The target is Peptidase E from the Bacteroidota/Chlorobiota group.

Target sequence: MNILFQLYHIVFVMTMLGAKPQHSFHSSLAEMNYNNKSKSFQVVLKLFADDTEAALTKFSGLSYSVGGLGKNRNPDAVLSAYLNEHFVLTKKNKKSTIQYIGKEVSVDMITVYFEIPFNDNLKNYTLSNTIMLDLFDDQSNIINLQKDNKNKSFQFDSNKRSIQFTNIW

Starting minibinder: MKNLSKEELRKRLEEILGKYPDSTFDFLKRLIFRGLSSDNEKDIRRILIFVELFVEFYEKYNN

The two are predicted to dock like this:
Amino acid sequence: MNILFQLYHIVFVMTMLGAKPQHSFHSSLAEMNYNNKSKSFQVVLKLFADDTEAALTKFSGLSYSVGGLGKNRNPDAVLSAYLNEHFVLTKKNKKSTIQYIGKEVSVDMITVYFEIPFNDNLKNYTLSNTIMLDLFDDQSNIINLQKDNKNKSFQFDSNKRSIQFTNIW
Amino acid sequence: MKNLSKEELRKRLEEILGKYPDSTFDFLKRLIFRGLSSDNEKDIRRILIFVELFVEFYEKYNN
Repeated sequence: MNILFQLYHIVFVMTMLGAKPQHSFHSSLAEMNYNNKSKSFQVVLKLFADDTEAALTKFSGLSYSVGGLGKNRNPDAVLSAYLNEHFVLTKKNKKSTIQYIGKEVSVDMITVYFEIPFNDNLKNYTLSNTIMLDLFDDQSNIINLQKDNKNKSFQFDSNKRSIQFTNIW
Repeated sequence: MKNLSKEELRKRLEEILGKYPDSTFDFLKRLIFRGLSSDNEKDIRRILIFVELFVEFYEKYNN
């Protein structure tokens, strides 16, 4: 009985979509933790390494190696500039500045460490994450945000590039 | 995650799905089902990596 329902749902989903995905899965994941001592958000961002190389090439017109064994130039400065344009906290006339710390490289992923100085409450701020949204139609960016003993996850994609915080956030 | 076959990758996804079946993980379930239905090894691998990272963050805050 349950097996027949599962087969029905699989067939239904495939027929309703009409086409297979043409790309690999494209996503990013960020942990964004506020530190009261440093008065900053500490961000740990996970990116697929080859997707990041494509994004930096489009952003700069130059090729970079993020995988560690590449023949191309070191990506740190351009990655910092890229993230400063695509991972943004704003309020009226205020715009965040990213302080790049570094990265760790693995086979499939890179982990990027940066901070965002912030000494305010989140009320009426807008958080924008447009990482790779100009490259991949199906890109999904997840931010797990922690501040004031609260945590919440936000999803960003082509249809929702930013969120605005309320009274509590 | 190296040297895992498509079948082993799918098995890992099924184990995570069984662990977290409630409605608070609807996004995660949809992603897992995409991985389970994919015939592209790179797609399945990337999905599993992402799912495991997401679960790791969740467990850190609900431990």

All structures and binding effects here come from computer prediction, so treat them as plausible guesses rather than measurements.

Trial 1 is K19→E + L53→H on the starting binder, our first template. K19 has no lasting contact with the target, while L53 rests against target K46. Predicted affinity is lower, and the variant cannot be placed reliably. Polar histidine may suit the greasy stem of that lysine less well than leucine, though K19→E could also be responsible.

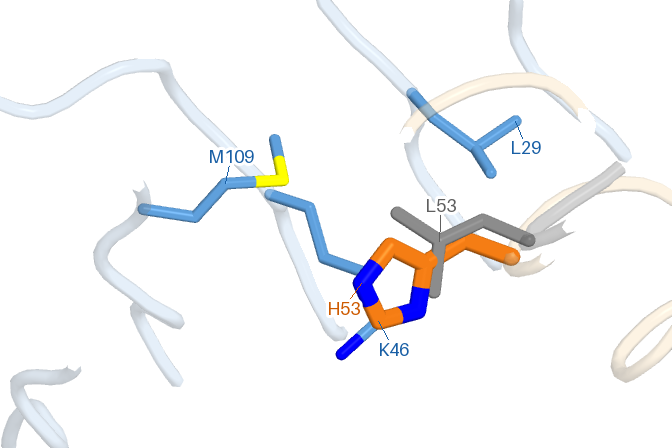
L53→H with target L29, K46 and M109, showing the old side chain in gray, the new one in orange and target residues in blue. Here and below, any dashes link polar atoms that lie close in one sampled model; the discussion ignores those that don't recur across predictions.

Trial 2 is Y61→K. This tyrosine, on binder helix 3, hydrogen bonds to target E31 and N33 and touches Q146. Computed binding is essentially unchanged, so the template stays. The lysine lies against target N151 instead, and binder R46 gains a hydrogen bond to target S24. The tyrosine's hydrogen bonds appear dispensable, or at least easily compensated.

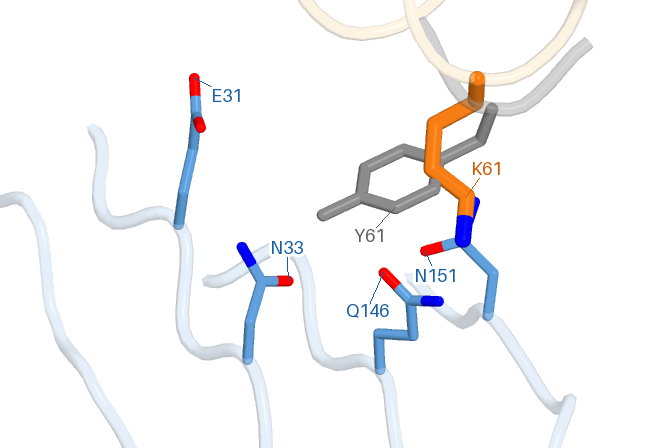
Y61→K with target E31, N33, Q146 and N151.

Trial 3, F54→L, replaces a helix 3 ring that leans on target I142. The variant is a better predicted binder and becomes the template. Leucine contacts target L29 instead, while binder Y61 loses touch with target Q146. A smaller, branched hydrophobic side chain probably fits more comfortably against these target strands.

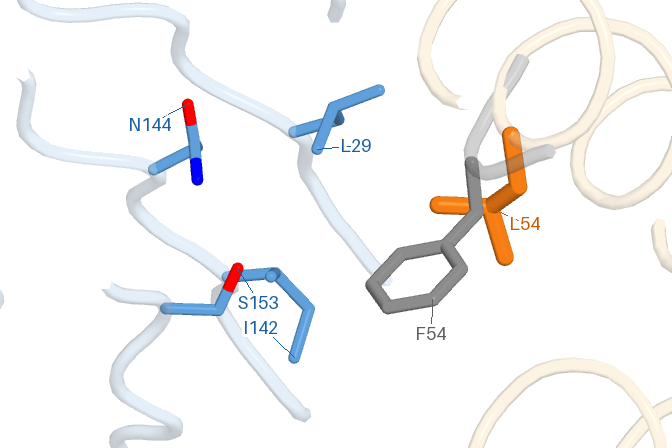
F54→L with target L29, I142, N144 and S153.

Trial 4 combines K2→R + R34→Y. Binder K2 touches target V107, and R34, on helix 2, lies against target F25 and forms a salt bridge with D138. Computed binding goes down, and the pair is dropped. R2 keeps the V107 contact and adds a hydrogen bond to its backbone and a salt bridge to target D108. However, Y34 makes no steady contact, the binder moves, and its Y61 loses the bond to target N33. The losses may outweigh the gains, but neither substitution is tested alone.

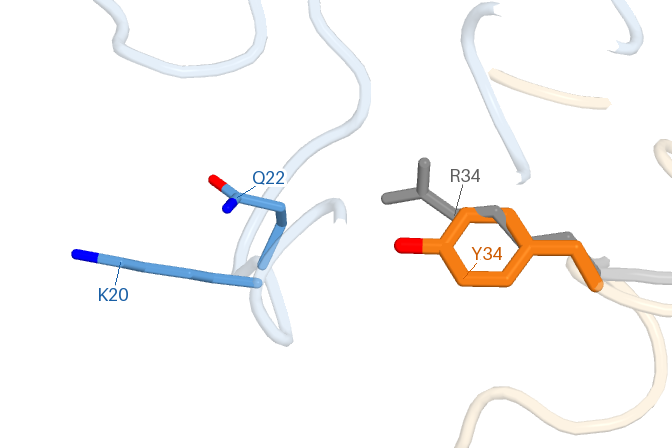
R34→Y near target K20 and Q22, with the old binder superimposed on the new pose.

Trial 5 is F25→Y + R34→Q. The binder's own F25 has no steady target contact, and R34 again meets target F25 and D138. Predicted affinity is about the same, and the template is retained. Y25 makes no lasting contact either, and Q34 only grazes target F25. Since the salt bridge disappears with no net cost, it seems nonessential in this template.

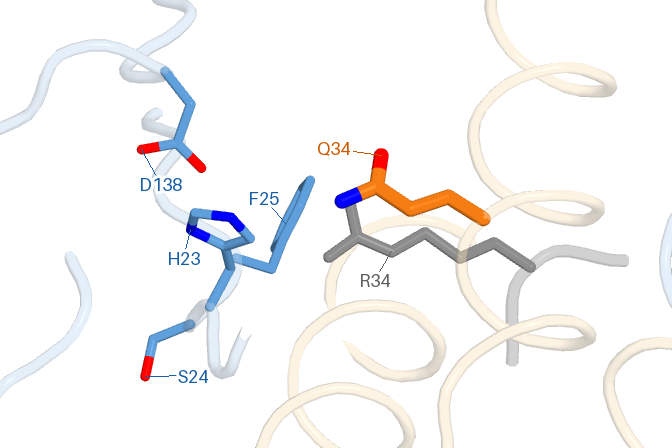
R34→Q with target H23, S24, F25 and D138.

Trial 6 pairs D26→A + I49→E. Binder D26 has no regular partner on the target, whereas I49, on helix 3, sits against target D108 and M109. This is a poorer predicted binder. A26 still finds no partner, and E49 keeps the isoleucine's neighbors but puts a negative charge beside D108. The binder repositions, bringing its L53 to target M109. Charge repulsion is a plausible cause, although D26→A may contribute.

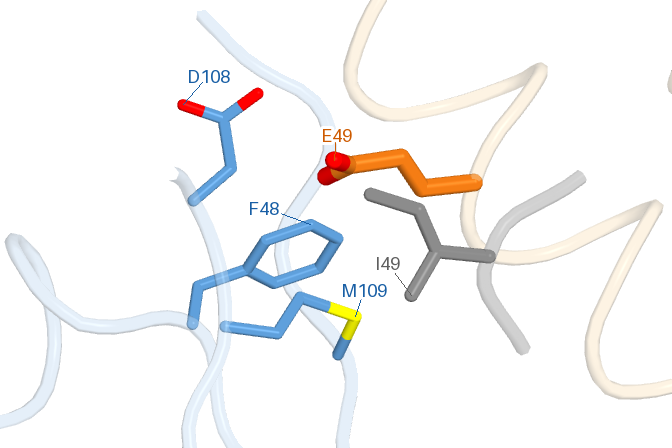
I49→E with target F48, D108 and M109.

Trial 7 is D39→E + R46→I. D39 is a binder loop residue without steady target contacts. R46, on helix 3, hydrogen bonds to the backbone of target F25, lies against F25 and F48, and forms a salt bridge with D51. Computed binding goes down sharply, and no dependable binding mode emerges. Isoleucine can provide neither polar interaction, making it the likelier culprit, though this pair cannot establish that.

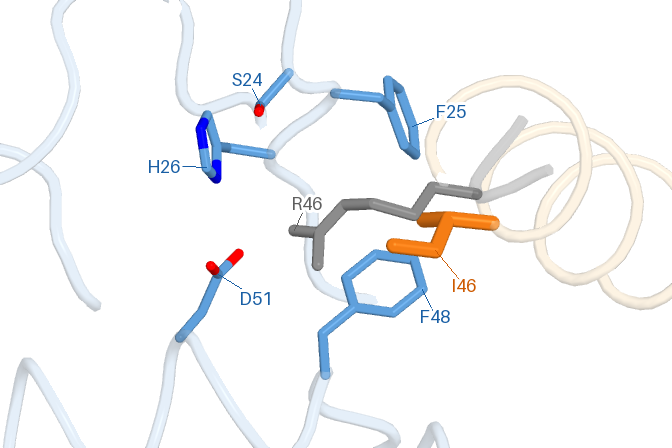
R46→I with target S24, F25, H26, F48 and D51.

Trial 8 makes two neighboring substitutions, I49→V + F50→N. Binder I49 contacts target D108 and M109, and F50 spreads across target F25, S27, S28 and L29. Predicted affinity is much lower, with the binder's placement left uncertain. A small polar amide presumably cannot cover the surface that the ring did, and shortening I49 may compound the loss.

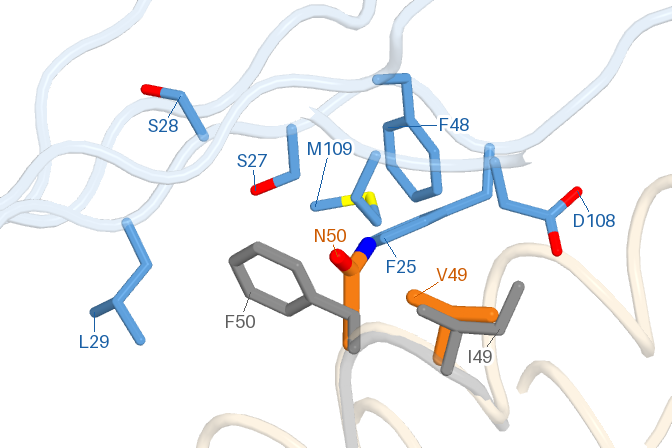
I49→V + F50→N with target F25, S27, S28, L29, F48, D108 and M109, the variant overlaid on the earlier design's pose.

Trial 9 is R46→Q alone, replacing the arginine that engages target F25, F48 and D51. The result is a far poorer predicted binder that cannot be docked with confidence. Here the loss belongs to one position. Glutamine can donate hydrogen bonds, but it is shorter and neutral, suggesting that arginine's reach, charge or both are needed.

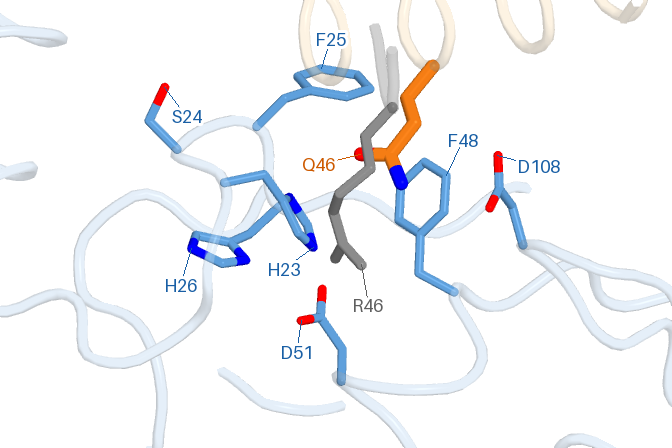
R46→Q with target H23, S24, F25, H26, F48, D51 and D108.

Trial 10, I49→K, changes the isoleucine next to target D108 and M109. Computed binding goes down. The lysine only brushes target V107 and M109 and forms no salt bridge with D108. As the binder adjusts, its L53 reaches target M109 and its R34 leaves target F25. Together with trial 6, this suggests that hydrophobic contact serves position 49 better than either charge.

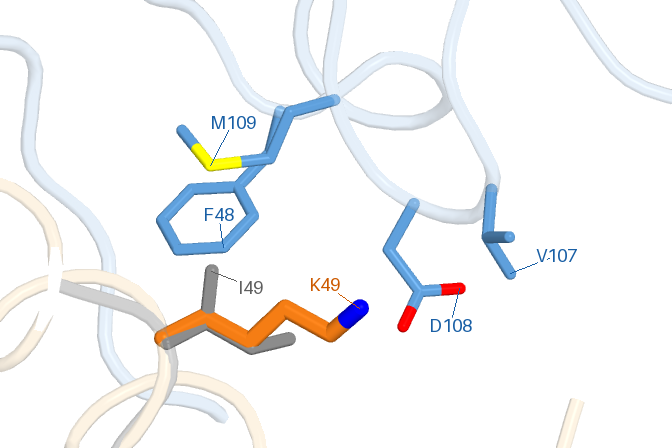
I49→K with target F48, V107, D108 and M109.

Trial 11 is F27→L + F50→L. Binder F27, on helix 2, touches target I142 and Q155, while F50 covers target F25 and S27 through L29. Predicted affinity holds roughly level, and the template is unchanged. L27 keeps I142, and L50 keeps F25 and L29. In an altered orientation, binder D43 hydrogen bonds to the backbone of target S24, and binder L53 meets target L29. Set beside trial 8, this suggests that position 50 needs hydrophobic bulk more than aromaticity.

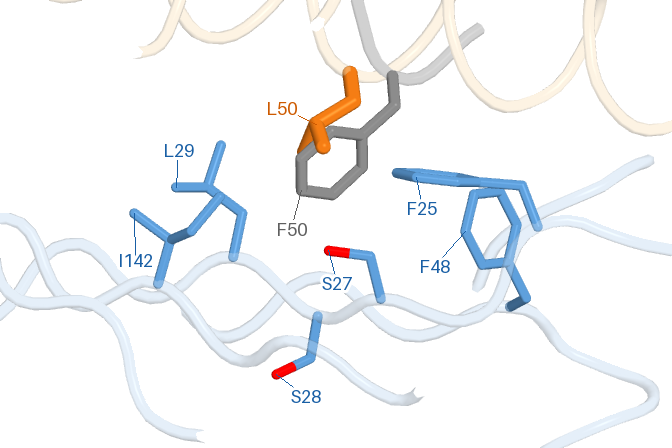
F50→L with target F25, S27, S28, L29, F48 and I142.

Trial 12, R46→D, reverses the charge of the residue that contacts target F25 and F48 and pairs with D51. Computed binding goes down steeply. The binder is displaced, and the aspartate touches target F48 but sits close to the like-charged D108. The loss of arginine's polar interactions, probably worsened by repulsion, would account for this.

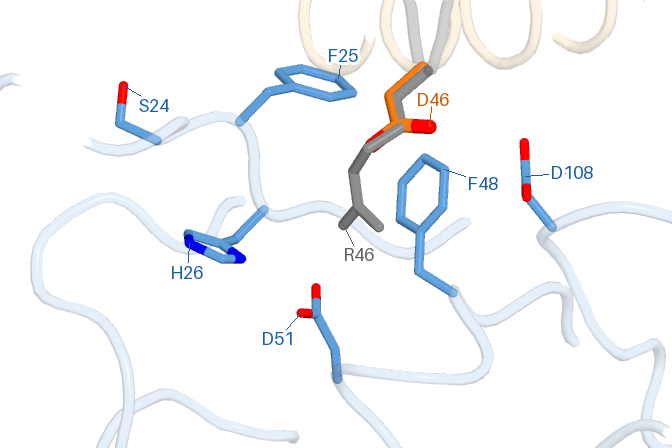
R46→D with target S24, F25, H26, F48, D51 and D108.

Trial 13 combines F27→Y + K42→E. Binder F27 contacts target I142 and Q155, and K42, on helix 3, touches target S24. Predicted affinity is much higher, and both substitutions enter the template. Y27 lies against target S140, Q155 and D157, while E42 has no steady contact.

The binder also settles differently. Its T24 now meets target S153 and F154, and its F25 meets target I142. Meanwhile, binder R34 and R46 lose side-chain packing with target F25, and binder D43 loses its hydrogen bond to that residue's backbone. Tyrosine's hydroxyl may suit its polar surroundings and help seat helix 2 along the target strands, but the credit cannot be divided between the two substitutions.

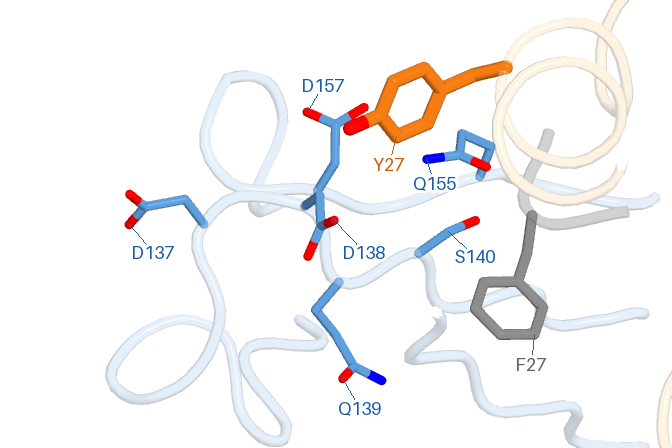
F27→Y with target D137, D138, Q139, S140, Q155 and D157, the old binder superimposed on the new pose.

Trial 14 is R46→P. In this template, the arginine hydrogen bonds to target H26 and the F25 backbone, touches F48, and forms salt bridges with D50 and D51. The variant is a much poorer predicted binder. Proline contacts target H23, F25 and F48 but makes none of those polar interactions. Binder F50 gains target I142, while binder F57 loses it and binder T24 leaves target S153 and F154. As with the other replacements here, the missing charge and reach are likely causes, and proline may also distort the helix.

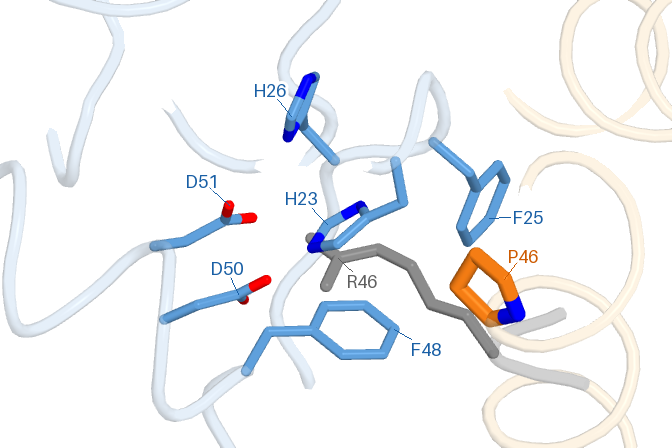
R46→P with target H23, F25, H26, F48, D50 and D51.

Trial 15 is K2→R + R34→Q. Binder K2 now has no steady contact, and R34 forms a salt bridge with target D138. Predicted affinity is lower. R2 reaches target V107 and pairs with D108, while Q34 merely skims target S24 and F25. The binder moves, bringing its Y27 to target I142 and its E42 to target H23, but its T24 and F25 lose the contacts gained in trial 13. R34→Q was tolerated in trial 5, so either the salt bridge matters more now or K2→R favors a less suitable orientation.

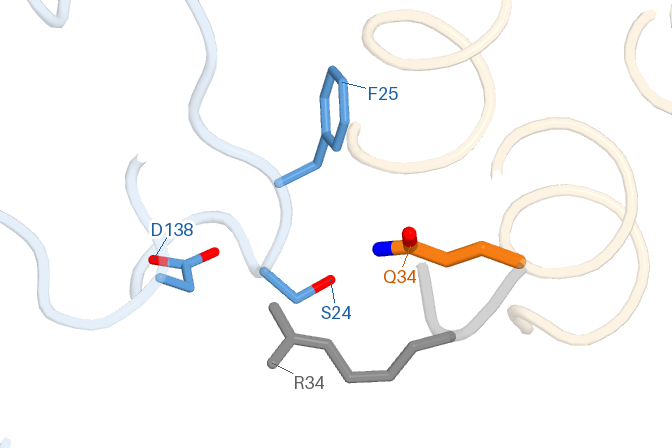
R34→Q with target S24, F25 and D138.

Trial 16 is D26→G, at a helix 2 residue with no steady target contact. Computed binding goes down by a wide margin. The glycine comes only lightly against target Q155, the backbone of binder L28 gains a hydrogen bond to that same residue, and binder T24 loses target F154. These small changes do not explain so large a drop. Glycine may loosen the helix, or the aspartate may have a structural role, which would also fit trial 6.

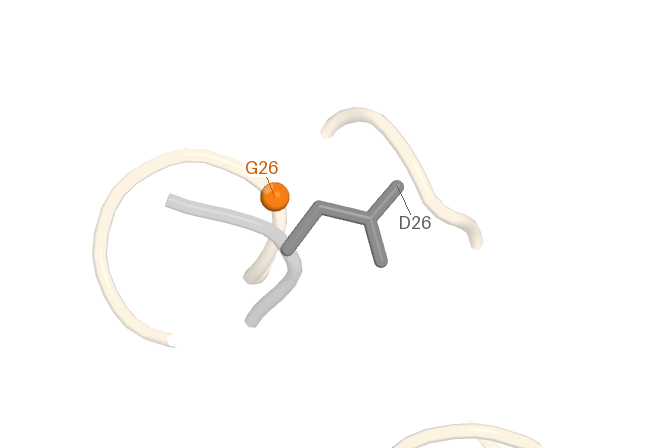
D26→G, with no target residue near enough to be drawn.

The best design overall is the trial 13 template, which carries F27→Y + K42→E + F54→L. It has a confidently modelled interface and is a far better predicted binder than the start.

Final sequence: MKNLSKEELRKRLEEILGKYPDSTFDYLKRLIFRGLSSDNEEDIRRILIFVELLVEFYEKYNN

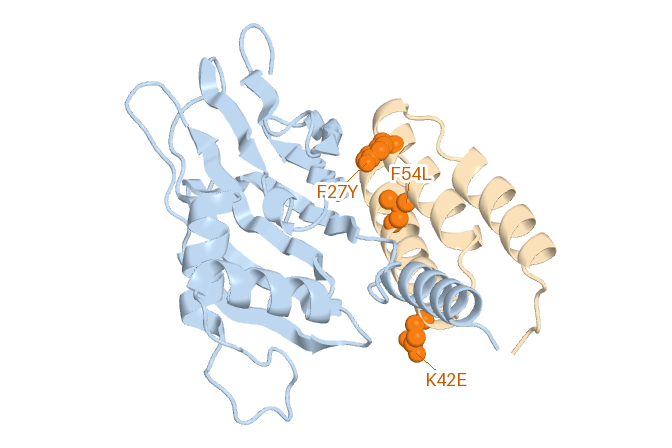
The final complex, with the target in pale blue, the binder in pale orange and side chains that differ from the start as orange spheres.

For this target, the predictions most clearly favor arginine at binder position 46, where it reaches target D50, D51, H26 and the F25 backbone. They also favor hydrophobic side chains along helix 3: isoleucine at 49 beside target D108, phenylalanine or possibly leucine at 50 over target F25 and L29, and leucine rather than phenylalanine at 54 against target L29. Binder L53 and F57 extend this face, although the evidence for L53 comes from a paired substitution and F57 is untested.

On helix 2, the preferred arrangement puts Y27 against target S140, Q155 and D157, with binder T24 and F25 on the neighboring strand surface, and it comes with E42 on helix 3. Positions 34 and 61 look more forgiving, at least in the earlier templates. The predictions argue against replacing R46, putting a charge at 49 or glycine at 26, and probably against a small polar residue at 50. Both variants with a new salt bridge from position 2 have lower predicted affinity, so judge an added contact by what happens to the rest of the interface.